Side-chain substitutions in a minibinder against a CinA C-terminal domain

The target is the CinA C-terminal domain-containing protein of a Flavobacteriales bacterium.

Target sequence: MLILSNILNICLNNKKTISVAESCTSGNIASCLSLLPNSSLIFKGGIIAYQNSIKTNHLDIPLELIQQYTEVCPQVARLMAENILIKFNSDFSISTTGYAGPSGGNDLDPVGTIYIAVANKLRSYVQRFVFEGNRQNIIEQATQMALDLLYQEIKKDK

Starting sequence of the 65-residue binder: SFEEVWKKILKKVDKVLEEEGVESDLLKRVVRHQAKQVAKKKPLSSEELIEEVMKQAKKTLKEYQ

The predicted pose of the binder on its target:
Amino acid sequence: MLILSNILNICLNNKKTISVAESCTSGNIASCLSLLPNSSLIFKGGIIAYQNSIKTNHLDIPLELIQQYTEVCPQVARLMAENILIKFNSDFSISTTGYAGPSGGNDLDPVGTIYIAVANKLRSYVQRFVFEGNRQNIIEQATQMALDLLYQEIKKDK
Amino acid sequence: SFEEVWKKILKKVDKVLEEEGVESDLLKRVVRHQAKQVAKKKPLSSEELIEEVMKQAKKTLKEYQ
């Protein structure tokens, strides 16, 4: 709640906007960013790219990249954030892709692995997390971490 | 056609990106995208269109450099 108010206030004061591209977090980041009054002044929206066809057709992520690395990788997370930022003409963006479980994952990226990318119009940043708990716990932690990373980027940019 | 006109405009946009020393690939993509949106929306002659598109590209760069 306090972080959402801080994000909103900084973006309102600096006239900055945010977009999201979510896979495993299933729109939870968008729900948080739209929670407070006046969020429509700074939150442009996003895409819930829950299937790979949405990533390729609506986020312009090359199919061969997904075939080579899977959709759970830093390269896809980065492109999700960059491409939603461009498509929605926002000042900041955030993306998530990962394995919320209970099934899925692999030797390199076990269940709980979430790649979170943040972008502005000059650069993007990807970070890998391995969250613990059940599916709901993993999604909640990923959502909170994405908001934390977005907030850090917004503060740093001003 | 629009694509033929856009190819000519894009060369001019890319020249400005080079002259301004833009190194970020992401920023180049942002500038090109915003320029293309301007080019699509305005029913102007080719000369007027080029002028408006290049104005947008320079504005985008000033906002983010």

All structures and effects on binding described here are computed, and none is measured.

The first mutant combines Ser24→Thr and Leu26→Asn. In the starting design, the first parent, Ser24 lies in a loop and hydrogen-bonds to the backbone of target Leu122, while Leu26, in helix 2, rests against target Glu82, Ile86, Lys121, Leu122 and Arg123. It seems from the prediction that this mutant binds less strongly than the parent. It cannot be placed reliably on the target. A polar amide plausibly suits leucine's greasy site poorly, although the threonine may share the blame.

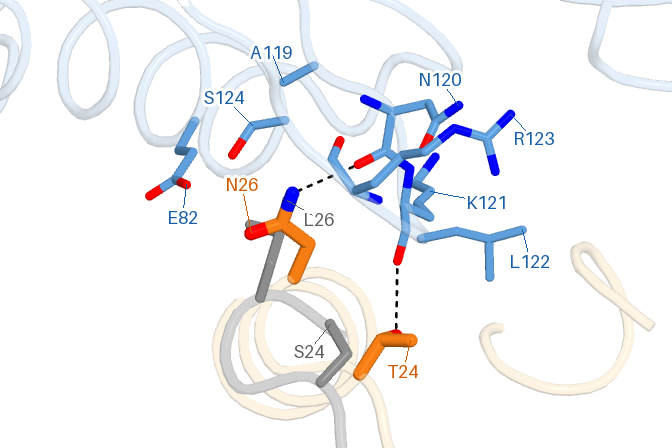
Ser24→Thr and Leu26→Asn near target Glu82, Lys121, Leu122 and Arg123, with old side chains in gray, new ones in orange and target residues in blue. Throughout, dashed lines are the polar contacts of just the one model drawn; only those that persist from model to model count as bonds in the text.

Gln34→Asp changes a helix 2 residue that hydrogen-bonds to target Asn89. The computed call is that binding is down. The mutant's position on the target is uncertain, so any reason is tentative: aspartate is shorter than glutamine and brings a negative charge that may be unwelcome here.

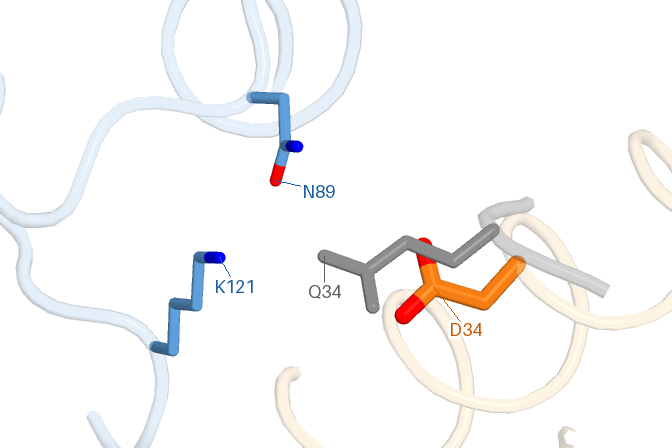
Gln34→Asp with target Asn89 and Lys121.

Arg29→Met replaces a helix 2 arginine that forms a salt bridge with target Glu82, hydrogen-bonds to Asn83 and leans on Ile86. This substitution is predicted to weaken the interaction greatly. No dependable binding geometry emerges. Methionine is long and flexible but uncharged and unable to donate hydrogen bonds, which suggests that the guanidinium group of arginine is what matters.

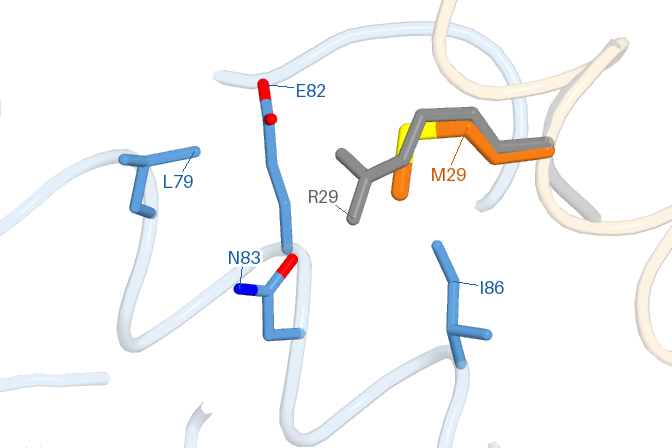
Arg29→Met, laid onto the parent's pose, with target Leu79, Glu82, Asn83 and Ile86.

Leu26→Val and Leu27→Ile alter neighbours in helix 2. Binder Leu26 spans the target surface from Glu82 to Arg123, and Leu27 touches target Leu122 and shares a backbone hydrogen bond with Lys121. If the binder takes on both, its modelled engagement will likely be severely impaired. The model settles on no clear complex. Both replacements are hydrophobic, so their β-branched shape, less favourable in a helix, or valine's shorter reach may be responsible.

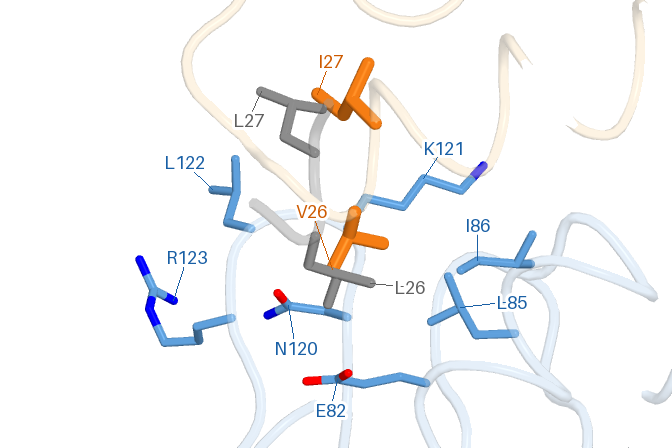
Leu26→Val and Leu27→Ile with target Glu82, Ile86, Lys121, Leu122 and Arg123.

Leu26→Thr changes only the leucine that lies between target Ile86 and the Lys121–Arg123 stretch. In silico, it should lower affinity. The docking is again unreliable, but this time the loss belongs to position 26 alone. A short, partly polar side chain probably cannot cover the surface that leucine does.

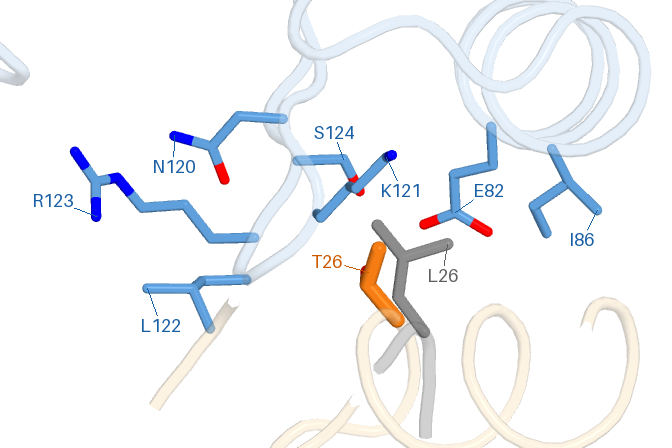
Leu26→Thr with target Glu82, Ile86, Lys121, Leu122 and Arg123.

Ser24→Ala removes the loop hydroxyl that hydrogen-bonds to the backbone of target Leu122. With it installed, the design is predicted to be a far superior binder, and it becomes the parent. Ala24 makes a nonpolar contact with Leu122, and the interface adjusts around it. Binder His33 gains a hydrogen bond to the backbone of target Ile86, Thr60 meets target Lys121, and Leu61 meets target Leu122. The hydrogen bonds from binder Leu27, Gln34 and Tyr64 to target Lys121, Asn89 and Asp91, respectively, disappear. A small apolar residue may let helices 2 and 3 close more snugly on the target loop, repaying the lost polar contacts.

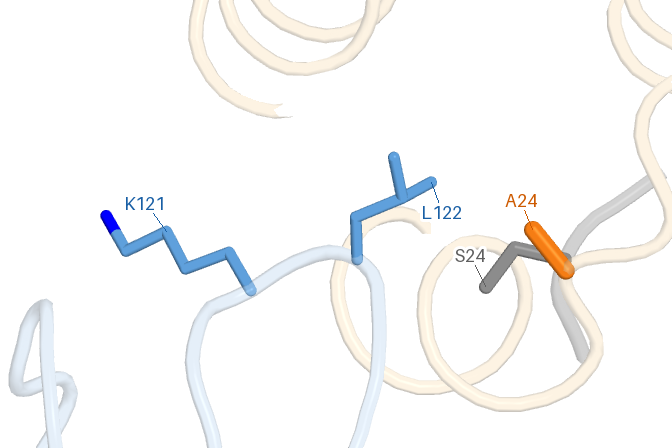
Ser24→Ala with target Lys121 and Leu122.

Ala24→Leu and Leu26→Ile are made on this new parent, in which Ala24 touches target Leu122 and Leu26 retains its broad footprint. The mutant appears, by computation, to bind much less strongly. Leu24 still contacts Leu122, but Ile26 keeps only Glu82 and Leu122, losing Ile86, Lys121 and Arg123. Isoleucine's different branching may fit the site badly, or the bulkier residue 24 may push the helix away.

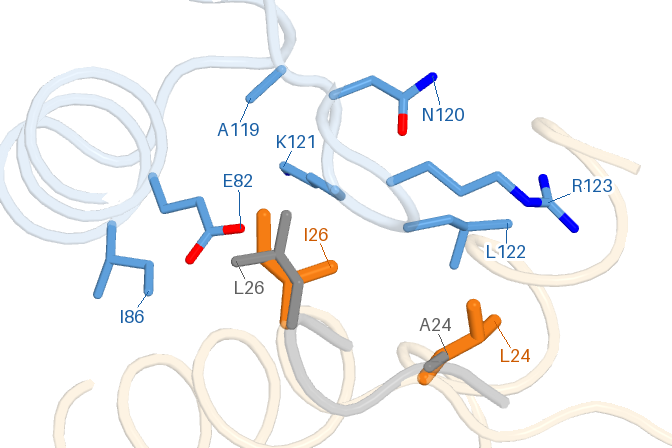
Ala24→Leu and Leu26→Ile with target Glu82, Ile86, Lys121, Leu122 and Arg123.

Arg29→Gln and Val30→Leu replace the arginine that engages target Glu82, Asn83 and Ile86 and the valine that sits against target Lys121. Here the prediction is that binding falls. Gln29 only grazes the arginine's partners, whereas Leu30 reaches both Ile86 and Lys121. The binder backbone at residues 23, 25 and 26 gains hydrogen bonds to target Leu122 or Arg123, but Leu26 slips off Lys121 and Arg123, and Tyr64 loses its backbone hydrogen bond to Arg123. The gains apparently do not offset these losses and the missing salt bridge.

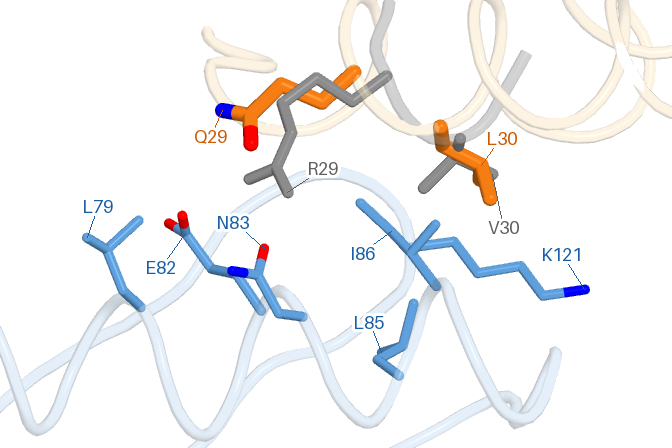
Arg29→Gln and Val30→Leu with target Glu82, Asn83, Ile86 and Lys121.

His33→Glu and Thr60→Arg involve both contacting helices. His33 lies on target Ile86 and hydrogen-bonds to its backbone, and Thr60, in helix 3, touches target Lys121. The pair is expected to weaken the interaction. Glu33 stays on Ile86 without the hydrogen bond. Arg60 forms a salt bridge with target Asp91 but brings its positive charge close to Lys121, with which binder Leu26 and Tyr64 lose contact. Despite a new backbone bond between binder Leu27 and target Leu122, charge repulsion or the loss at position 33 could account for the decline.

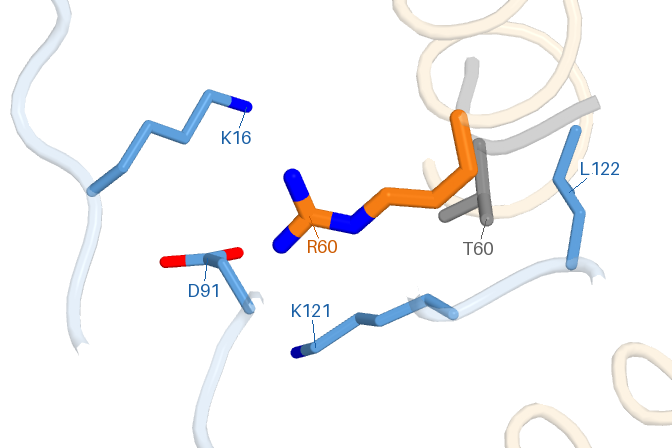
Thr60→Arg with target Lys16, Asp91, Lys121 and Leu122.

Arg29→His puts an imidazole in place of the group that bonds to target Glu82 and Asn83. Should the binder adopt it, engagement is predicted to suffer heavily. His29 retains only the contact with Ile86, and new backbone hydrogen bonds from binder residues 23, 25 and 26 to target Leu122 or Arg123 do not rescue it. Histidine is short and mostly neutral, so this single substitution again points to a need for both reach and positive charge.

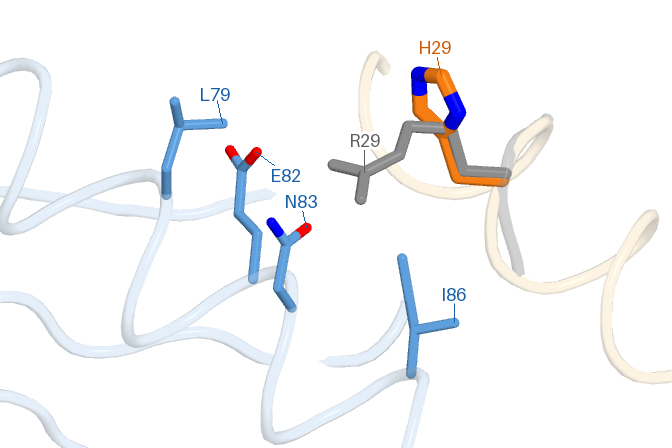
Arg29→His with target Leu79, Glu82, Asn83 and Ile86.

Leu26→Pro and Glu63→Pro replace the leucine lying across target Ile86 and Leu122 and a helix 3 glutamate that forms a salt bridge with target Lys16. In silico, affinity should drop sharply. The calculation yields no trustworthy arrangement of the chains. Proline lacks a backbone amide hydrogen and may distort either helix, besides removing the original side-chain contacts.

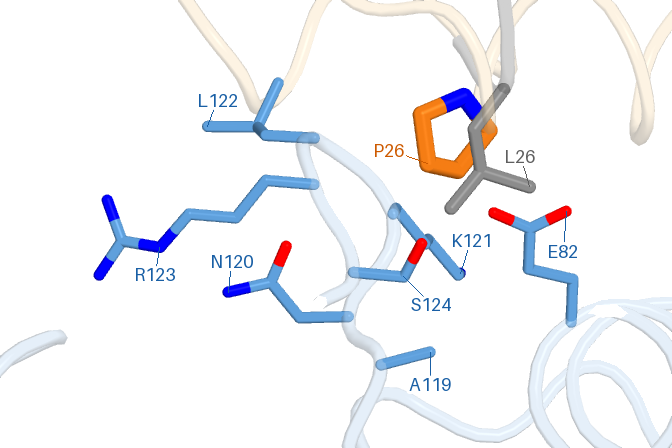
Leu26→Pro with target Glu82, Lys121, Leu122 and Arg123.

Leu27→Gln and Tyr64→Phe act on residues that both touch target Leu122. Tyr64, in helix 3, also contacts target Phe92, Asn120 and Lys121 and makes a backbone hydrogen bond with Arg123. With both installed, the design is modelled as a much inferior binder. Gln27 stays against Leu122 and hydrogen-bonds to its backbone, but Phe64 keeps only Lys121 and Leu122. Binder Gln34 bonds to target Asn89 and Glu63 pairs with target Lys121, while Leu26 loses Lys121 and Leu122, and Thr60 loses Lys121. The reduced packing is a plausible cause, though it cannot be assigned to either substitution.

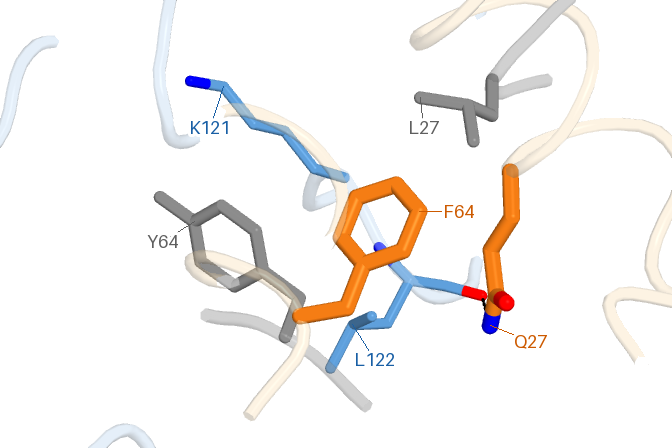
Leu27→Gln and Tyr64→Phe with target Lys121 and Leu122, the parent laid onto the mutant's pose.

Leu26→Gly and Leu27→Arg exchange the two leucines that meet target Leu122. This mutant seems, in the model, to bind far less strongly than the parent. Where it would sit is unresolved. Glycine offers no side chain and loosens helices, and arginine introduces positive charge near target Lys121 and Arg123, so either could be harmful.

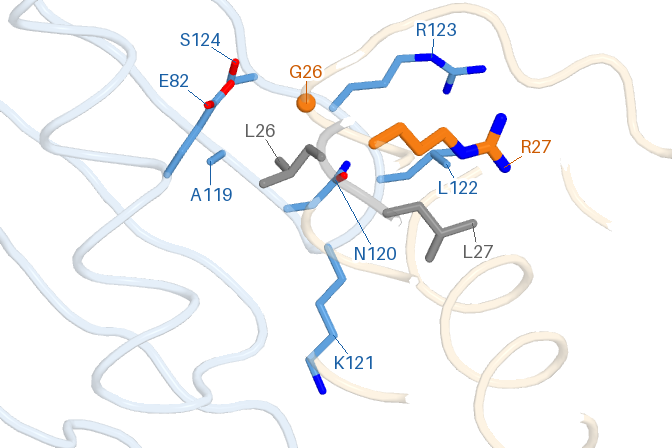
Leu26→Gly and Leu27→Arg, laid onto the parent's pose, with target Glu82, Lys121, Leu122 and Arg123.

Arg29→Asn and Glu63→Asp shorten the residues that form salt bridges with target Glu82 and Lys16, respectively. The computed verdict is that binding is steeply down. Asp63 preserves the bridge to Lys16, whereas Asn29 touches only Ile86. Position 29 is therefore the likelier source of the loss, in keeping with its single substitutions.

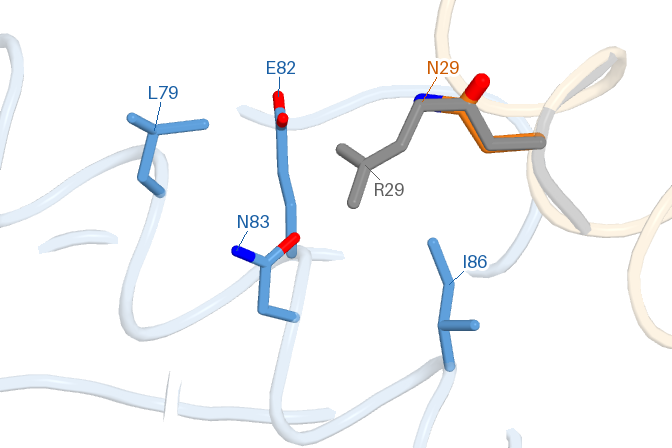
Arg29→Asn with target Leu79, Glu82, Asn83 and Ile86.

Ala24→Ile and Arg29→Asp change the alanine beside target Leu122 and the arginine paired with target Glu82. Together they are predicted to weaken the interaction drastically. No credible complex is obtained. Aspartate would face Glu82 with a like charge, and isoleucine may crowd the loop.

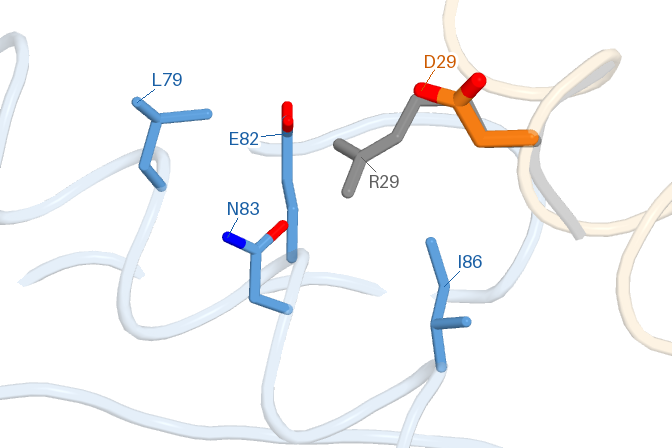
Arg29→Asp, laid onto the parent's pose, with target Leu79, Glu82, Asn83 and Ile86.

Ala57→Met and Thr60→Asp both lie in helix 3, where Ala57 has no persistent contact with the target and Thr60 touches target Lys121. If the binder takes on the pair, its predicted engagement will likely be enhanced, and this mutant becomes the parent. Asp60 keeps the contact with Lys121 and adds a salt bridge to it, and binder Gln34 regains its hydrogen bond to target Asn89. Met57 likewise makes no lasting contact. Charge complementarity is the natural inference, consistent with the mutant carrying Arg60, but an indirect contribution from methionine is not excluded.

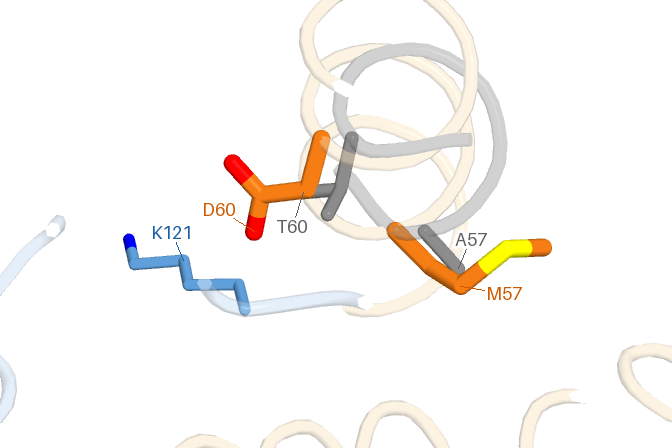
Ala57→Met and Thr60→Asp with target Lys121.

The best design overall carries Ser24→Ala, Ala57→Met and Thr60→Asp. It is predicted to bind far better than the starting design, with a confidently modelled interface.

Final sequence: SFEEVWKKILKKVDKVLEEEGVEADLLKRVVRHQAKQVAKKKPLSSEELIEEVMKQMKKDLKEYQ

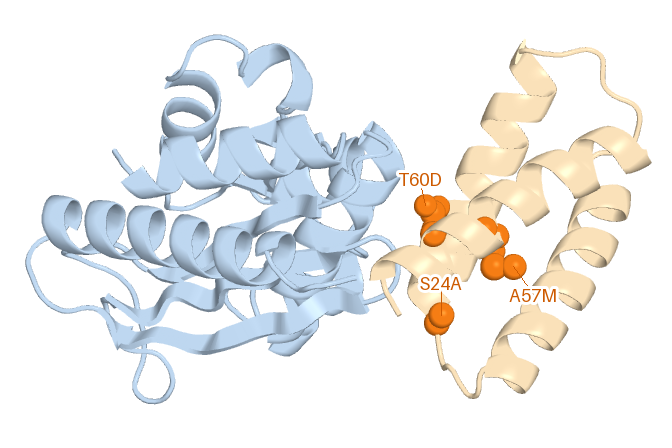
The final complex, with the target in pale blue, the binder in pale orange and side chains that differ from the start as orange spheres.

The predictions favor a binder that grips the target's Lys121–Leu122 loop and the adjacent helix bearing Glu82, Asn83 and Ile86. On the binder, the clearest preferences are leucine at 26, to span both elements, arginine at 29, to reach Glu82 and Asn83, and a small apolar alanine at 24. Leu27, Val30, Leu61 and Tyr64 supply packing around the target loop, while His33 and Gln34 hydrogen-bond to the target's Ile86 backbone and Asn89. Acidic residues at 60 and 63 complement target Lys121 and Lys16, although neither is tested alone.

The predictions disfavor shorter, uncharged or acidic residues at 29, polar or β-branched residues at 26, and aspartate at 34. On the weaker evidence of paired substitutions, they also argue against bulk at 24, positive charge near target Lys121, and proline or glycine in the contacting helices. Extra hydrogen bonds do not appear to compensate for losing the packing of binder Leu26 or the salt bridge of binder Arg29.